Side-chain preferences of a nanobody against the PqqA binding protein

The starting design is a 123-residue nanobody that sits on a largely helical face of its target, the PqqA binding protein, and reaches across to a neighbouring strand. Nothing was tested in the laboratory, so all structures and all effects on binding are computational predictions. Residues are numbered sequentially along each chain, without an antibody numbering scheme.

Target sequence: MDPAAIPALPRGVRLHHDRVRGGWVLLAPERAVTLDPIAHAILSEVDGTRSLAEITGILAARYAAPPEQIAADAAGFLQALHARRFLDLSP

Starting design: QLQLVESGGGLVQAGGSLRLSCTASGFSYAMGWFRQGPGKEREFVASIFSVGDITYYADSVKGRFTISRDNAKNTLYLQMNSLKSEDTAVYYCAARVRVRVDFSLSESQYDYWGKGTRVTVSS

Predicted structure:
């Protein structure tokens, strides 16, 4: 995955806090993904303007995670969401 | 490779308390405890995520067990109070070093496992 790629949530896809179940969901019109706390933290930095490199830098600093590890793991996670059409990547 | 070493297991009387520890050799996104009682399948007990120390518990242990983590020592704890004979099991520490799509509490979410520590609760 290109570290200069800019992820964005497609039209109709949003983060939703399920207050009844106490967690976060990535909602699309006819499907959803239940998010663990790490997945939610990654998606919270996706704003359609930050690159993958910028997102992973923020996460590494915030969680004191090894930078190379969080970069690879966040990239893999976002690529998997892109393959499932829960996420746009540009260019 | 992440290595996990459990300790603190032993024999305790019903109603008693015991604290388990698990030392990890490195970073993980989440850690948890699972247990396997005699003749049973391994089951989820509790987990803690590095993000905000968010915790999850099996219904059977809520209010009696407390999971916590010392990030400086890479050490996971399970404080077990009001122990019952049903809590007799080998307790396993597990760690997750990958970010997953589709969250669950199942053991398939965990990448590395300790060898376990035995807890026996006598009546």
């Amino acid at each position: 995955m290109d570290p200069a790629a800019i992820p964005a949530l497609p039209r109709g896809v949003r983060l939703h806090h399920d207050r009844v179940r106490g967690g976060w969901v990535l909602l699309a019109p006819e499907r959803a993904v239940t998010l663990d706390p790490i997945a939610h933290a990654i998606l919270s930095e996706v704003d359609g303007t930050r690159s993958l490199a910028e997102i992973t830098g923020i996460l590494a600093a915030r969680y004191a995670a090894p930078p190379e590890q969080i970069a690879a793991d966040a990239a893999g996670f976002l690529q998997a969401l892109h393959a499932r059409r829960f996420l746009d990547l540009s260019p | 490779q992440l290595q996990l070493v459990e300790s603190g297991g032993g024999l305790v009387q019903a109603g008693g308390s015991l604290r388990l520890s698990c030392t990890a050799s490195g970073f993980s996104y989440a850690m948890g405890w699972f247990r396997q009682g005699p003749g049973k399948e391994r089951e989820f007990v509790a987990s803690i995520f590095s993000v905000g120390d968010i915790t999850y518990y099996a219904d059977s242990v809520k209010g009696r067990f407390t999971i916590s983590r010392d990030n400086a020592k890479n050490t996971l704890y399970l404080q077990m109070n009001s122990l019952k004979s049903e809590d007799t099991a080998v307790y396993y520490c597990a760690a997750r070093v990958r970010v997953r799509v589709d969250f669950s509490l199942s053991e398939s979410q965990y990448d590395y496992w300790g060898k376990g520590t035995r807890v026996t609760v006598s009546s």

The binder's Phe49, Val51 and Ile54 gather around target Pro37, while its Tyr29 and Val99 lie against target Ile38. Binder Phe27 rests on the target loop at Ala65 and Pro66, and binder Phe103 pairs its backbone with that of target Thr34. Salt bridges join binder Arg96 to target Asp36 and binder Asp102 to target Arg84. Each mutant is built on and compared with the current lead, initially this design.

Phe27Glu is computed to be unfavorable. The ring covers target Ala65 and Pro66, whereas glutamate finds no lasting partner, probably because a carboxylate is poorly suited to that nonpolar surface. Binder Tyr29 also loses touch with target Ile70, and the backbone hydrogen bond from binder Val97 to target Gln69 disappears.

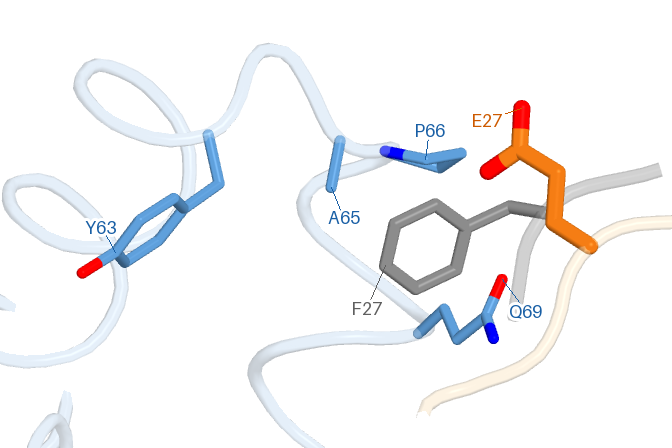
Phe27Glu, with the old side chain in gray, the new one in orange, and target Tyr63, Ala65, Pro66 and Gln69 in blue. Throughout, dashed lines are the polar contacts of just the one model drawn; the text follows the consensus of the predictions, so the two can differ.

With Ser50Val, the modelled interaction gets stronger. Serine only grazes target Ile38, but valine settles against target Tyr63, plausibly giving that ring a compact hydrophobic partner. This mutant becomes the current lead.

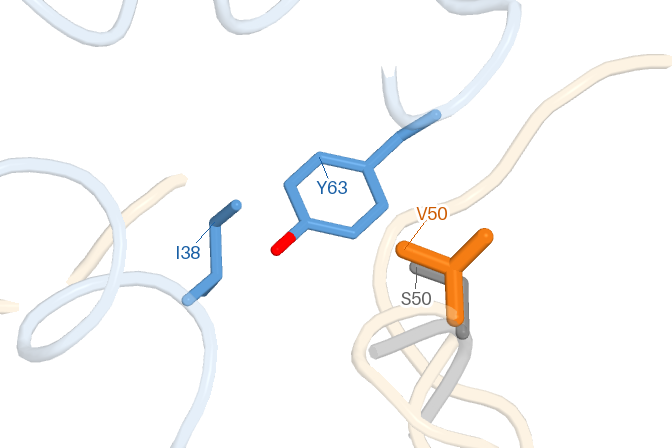
Ser50Val beside target Ile38 and Tyr63.

Tyr56Ala weakens the modelled interaction. The tyrosine leans on target Pro37, and alanine keeps no regular contact with the target. Aromatic rings pair well with proline, so uncovering this one is the likely cost.

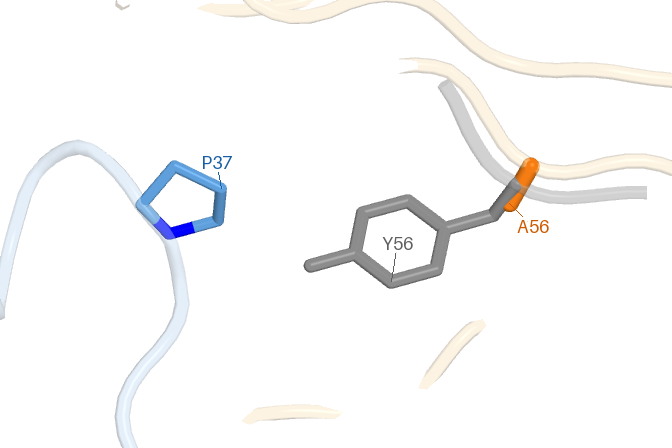
Tyr56Ala and target Pro37.

The combination Ile54Thr + Arg96Gln + Arg100Tyr is computed to be favorable, and all three substitutions are carried forward. Binder position 54 stays against target Pro37, and position 96 exchanges its salt bridge to target Asp36 for a neutral hydrogen bond. Tyr100 skims target Ala39 and Phe77 as arginine does, but no longer Asp36. This comparison alone cannot apportion the gain.

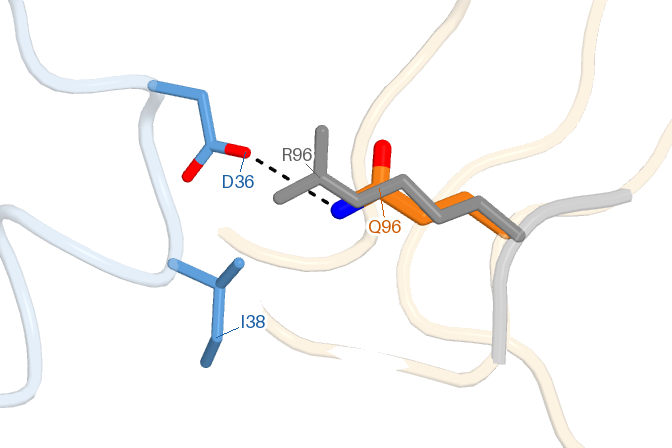
Arg96Gln with target Asp36 and Ile38.

Under Phe49Asn + Thr54Trp, the modelled interaction gets much weaker. Both new residues still meet target Pro37, but position 49 gives up target Asp36, and binder Val51 parts from target Pro37, Ile38 and Ala41. Removing one ring and adding a larger one nearby may unseat this part of the binder, although either change could dominate.

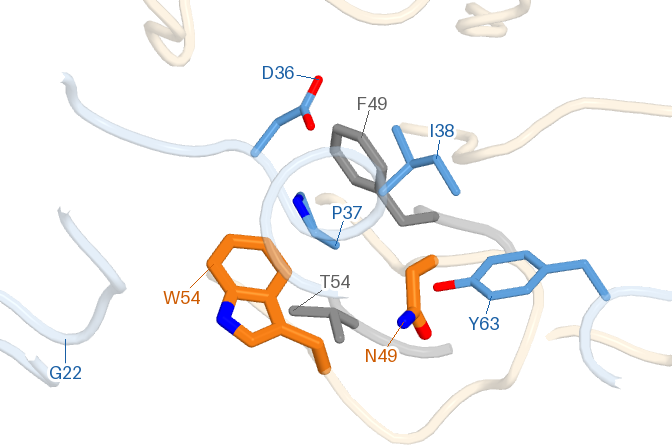
Phe49Asn + Thr54Trp around target Asp36, Pro37, Ile38 and Tyr63.

Gln96Arg, on its own, is computed to be unfavorable. The hydrogen bond to target Asp36 becomes a salt bridge again, which shows that pairing charges does not guarantee a gain. Arginine may cost more to desolvate and hold in place than it repays. Glutamine therefore probably contributes to the earlier triple mutant's advantage.

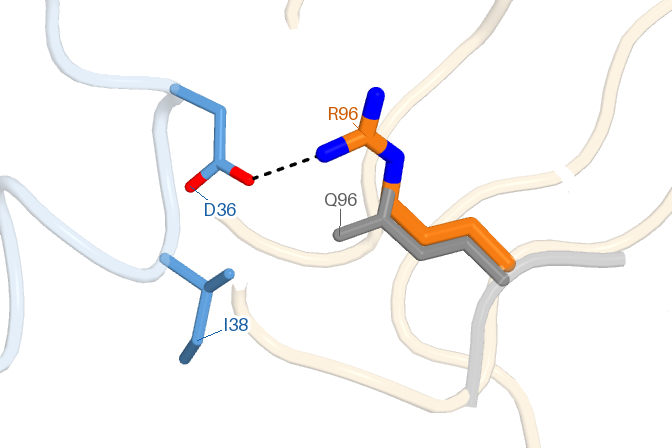
Gln96Arg next to target Asp36 and Ile38.

Phe27Met + Tyr100Phe + Val101Met gives a much weaker modelled interaction. Met101 extends beyond valine's partner, target Phe77, to Val33, Ala80, Leu81 and Arg84, while binder position 100 remains marginal. Met27, however, keeps target Ala65 without Pro66, and the links from binder Tyr29 to target Ile70 and from binder Val97 to target Gln69 are lost. The resemblance to Phe27Glu casts suspicion on position 27 without isolating it.

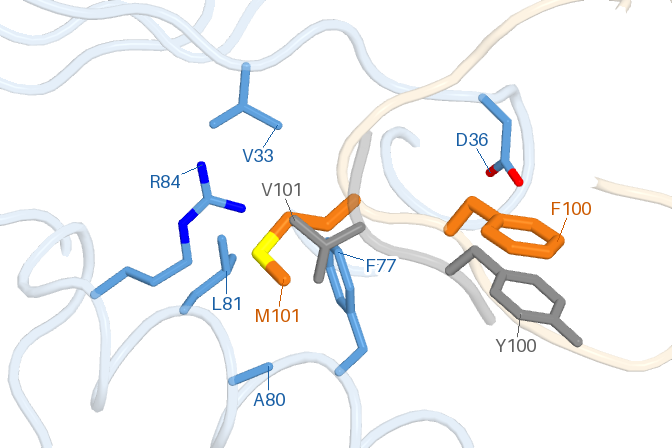
Val101Met and Tyr100Phe among target Val33, Asp36, Phe77, Ala80, Leu81 and Arg84.

Phe27Met + Thr54Tyr is computed to be strongly unfavorable. Methionine now only brushes target Ala65, Pro66 and Gln69, and binder Val97 again loses its hydrogen bond. Tyr54 retains threonine's contact with target Pro37. Another large loss with Met27 suggests that the target loop prefers a ring, though bulk at binder position 54 may also count.

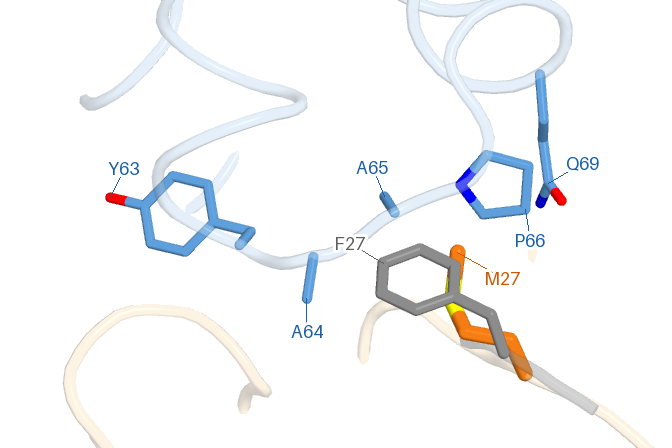
Phe27Met near target Tyr63, Ala64, Ala65, Pro66 and Gln69.

For Val50Arg + Gln96Arg + Ser106Gly, the modelled interaction gets weaker. Arg50 has little of valine's contact with target Tyr63, Arg96 bridges to target Asp36, and position 106 has no persistent partner in either form. Binder Phe27 gains target Gln69. Since Gln96Arg is unfavorable alone, the effects of the other two remain uncertain.

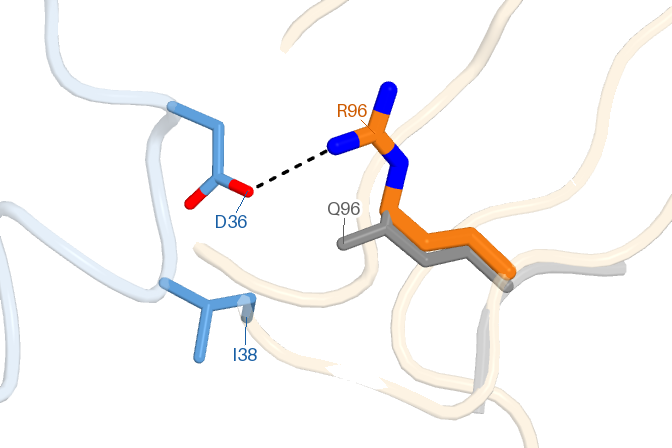
The Gln96Arg substitution with target Asp36 and Ile38.

Tyr29Leu is computed to be highly unfavorable. Tyrosine spans target Ile38, Ile70 and Asp73 and hydrogen bonds to the aspartate, whereas leucine keeps only Ile38. Binder Val97 loses its hydrogen bond too, and new contacts by binder Phe27 and Phe49 do not compensate. The site appears to reward a long aromatic side chain with a polar tip.

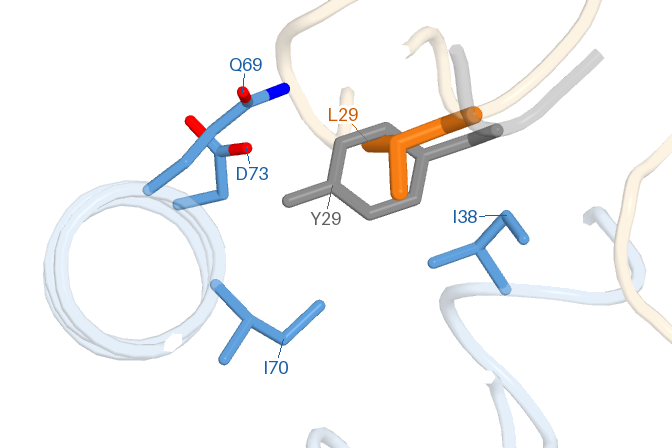
Tyr29Leu with target Ile38, Gln69, Ile70 and Asp73.

Val50Tyr + Val97Lys makes the modelled interaction much weaker. Tyr50 stays against target Tyr63 and even adds a hydrogen bond to its backbone, while binder Phe27 gains target Gln69. Lys97, though, lacks valine's backbone bond to Gln69, and binder Val51 leaves target Ala41. The larger residues may displace their neighbours, but their effects cannot be separated.

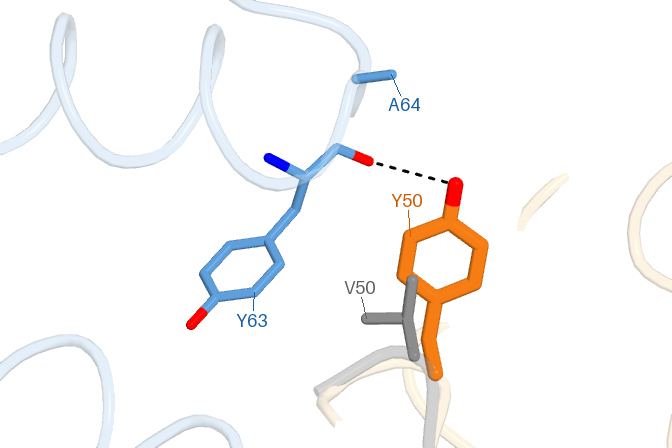
Val50Tyr beside target Tyr63 and Ala64.

Thr54Ile leaves the modelled interaction essentially unchanged, and the current lead keeps threonine. Both β-branched residues touch target Pro37, which seems indifferent to the hydroxyl. The earlier Ile54Thr is thus probably a passenger in its triple mutant.

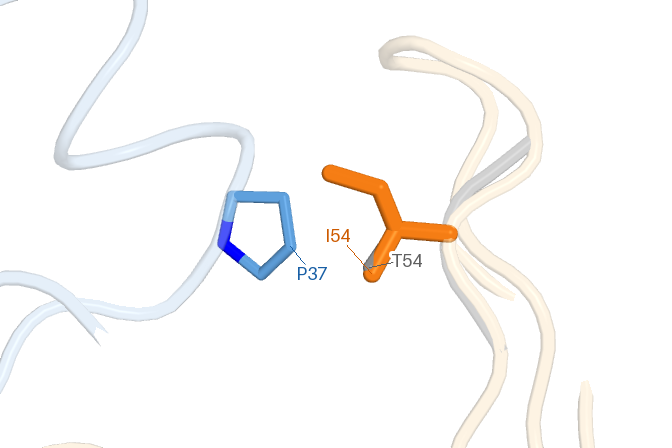
Thr54Ile and target Pro37.

The triple mutant Gln96Arg + Val97Thr + Val101Ile is computed to be unfavorable. Arg96 lies against target Asp36 in a salt bridge, Thr97 loses the backbone bond to target Gln69, and position 101 shifts from target Phe77 to Ala80, Leu81 and Arg84. The arginine could account for the loss by itself.

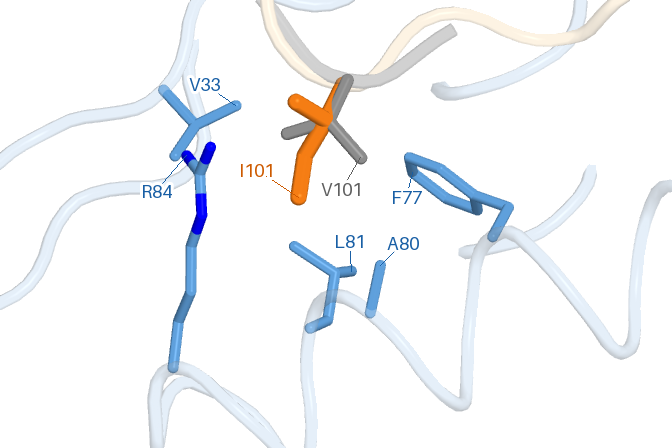
Val101Ile among target Val33, Phe77, Ala80, Leu81 and Arg84.

Phe27Tyr is computed to be roughly neutral and is not adopted. The ring still covers target Ala65 and Pro66, adding Ala64 and a hydrogen bond to the Tyr63 backbone. Binder Val97 loses its bond to target Gln69, so either these changes cancel or neither matters much. Tolerance of tyrosine supports an aromatic preference at position 27.

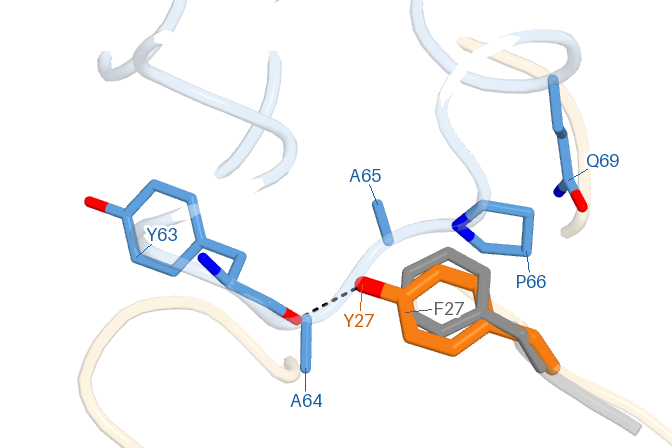
Phe27Tyr near target Tyr63, Ala64, Ala65, Pro66 and Gln69.

With Tyr29Ile + Val99Met, the modelled interaction gets far weaker. Like leucine, Ile29 retains only target Ile38. Met99 adds target Asp73 to valine's partners, but binder Gln96 and Val97 lose their hydrogen bonds and binder Val101 leaves target Phe77. Losing the tyrosine may be explanation enough, although methionine could also crowd its own loop.

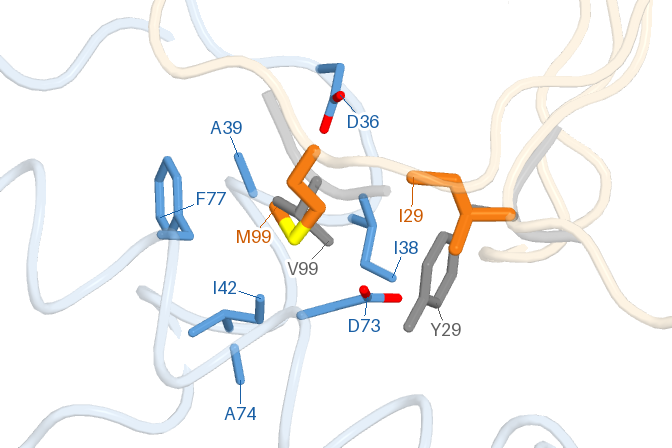
Tyr29Ile + Val99Met with target Asp36, Ile38, Ala39, Ile42, Asp73 and Phe77.

Thr54Ile + Asp102Gly is computed to be favorable and becomes the current lead. Position 54 still meets target Pro37, and because Thr54Ile alone is neutral, the gain probably comes from glycine. Gly102 gives up the salt bridge to target Arg84 and only grazes Val33 and Thr34, while binder Phe103 gains a further backbone hydrogen bond to target Thr34. Glycine's flexibility may let the loop fit the strand more closely.

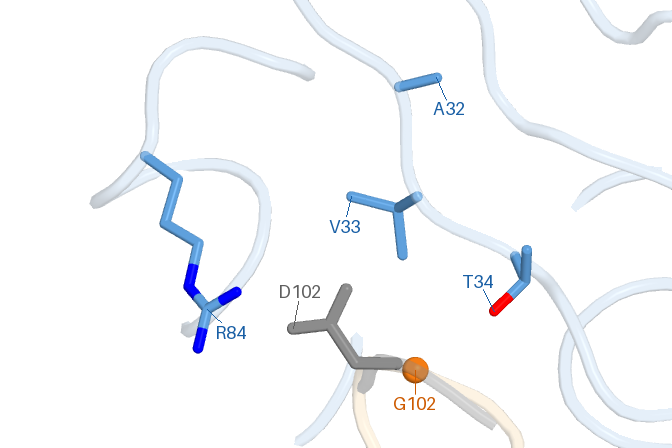
Asp102Gly with target Ala32, Val33, Thr34 and Arg84.

Gly52Asp + Ile54Thr + Gly102Asp greatly weakens the modelled interaction. The last two substitutions restore the previous lead, including its salt bridge to target Arg84. Asp52 meets target Pro37 where glycine has no lasting contact, while binder Val50, Val51 and Val101 lose target Tyr63, Ala41 and Leu81, respectively. The drop exceeds the preceding gain, suggesting that Asp52 carries a cost of its own.

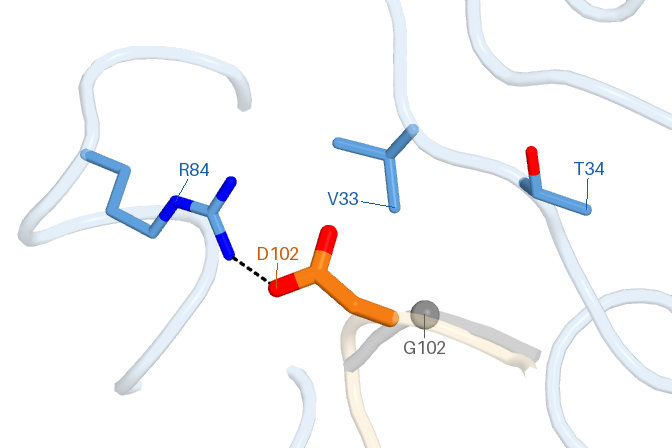
Gly102Asp with target Val33, Thr34 and Arg84.

Val50Leu + Val51Ile + Val97Thr is computed to be unfavorable. Leu50 loses target Tyr63, and Ile51 keeps target Ile38, Ala41 and Tyr63 but not Pro37. Binder position 97 is peripheral before and after. The pattern suggests a close fit at positions 50 and 51, where even an extra carbon may be awkward, though no substitution is isolated.

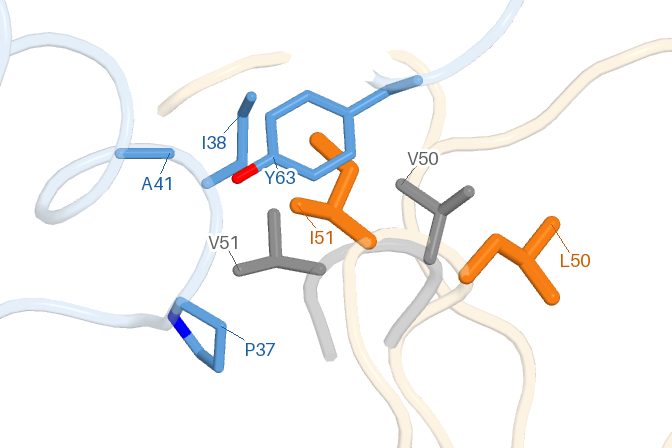
Val50Leu and Val51Ile beside target Pro37, Ile38, Ala41 and Tyr63.

On introducing Val99Phe, the modelled interaction gets much weaker. The ring keeps valine's contacts with target Ile38, Ala39, Ile42 and Phe77 and adds Asp73. Elsewhere, target Asp36 loses both its contact with binder Phe49 and its hydrogen bond with binder Gln96, and binder Tyr56 leaves target Pro37. Phenylalanine is probably too large for this hydrophobic site and shifts the surrounding interface.

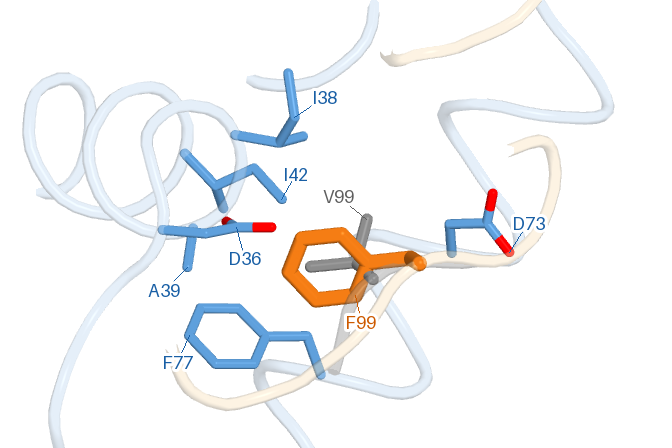
Val99Phe among target Asp36, Ile38, Ala39, Ile42, Asp73 and Phe77.

The best design of the series differs from the start by Ser50Val + Arg96Gln + Arg100Tyr + Asp102Gly, with position 54 back at isoleucine. Its modelled interaction is much stronger than that of the start, and its interface is predicted with confidence.

Final design: QLQLVESGGGLVQAGGSLRLSCTASGFSYAMGWFRQGPGKEREFVASIFVVGDITYYADSVKGRFTISRDNAKNTLYLQMNSLKSEDTAVYYCAAQVRVYVGFSLSESQYDYWGKGTRVTVSS

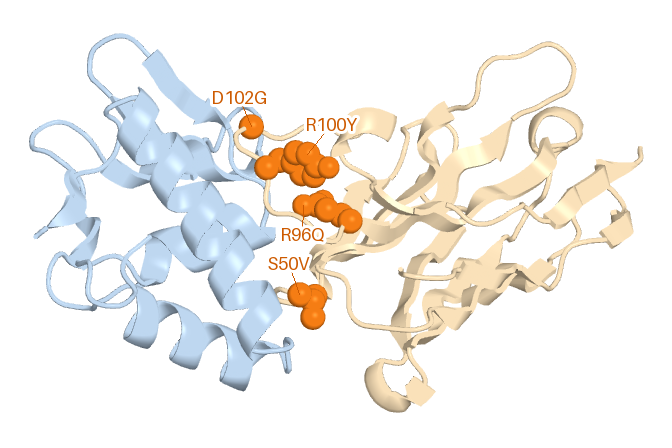
The final complex, with the target in pale blue, the binder in pale orange and the side chains that differ from the start as orange spheres.

Against this target, the predictions favor aromatic residues around a closely fitted group of small hydrophobic ones. Binder Tyr29 lies across target Ile38 and Ile70 and bonds to Asp73, and phenylalanine or tyrosine at binder position 27 covers target Ala65 and Pro66. Binder Phe49 and Tyr56 flank target Pro37, with isoleucine or threonine equally acceptable at 54. Valine suits binder positions 50 and 51, beside target Tyr63, and position 99, among target Ile38, Ile42 and Phe77. Binder Val101 extends this surface to target Leu81, although neither it nor Tyr100 is varied alone.

At the polar contacts, the predictions favor neutral glutamine at binder position 96, facing target Asp36, and glycine at 102, next to the backbone pairing of binder Phe103 with target Thr34. They disfavor removing the rings at binder positions 27, 29 and 56, placing a bulky residue at 99, restoring either salt bridge and, less certainly, replacing Gly52 with aspartate. A larger side chain that touches more of the target is not expected to bind better if its neighbours lose their fit.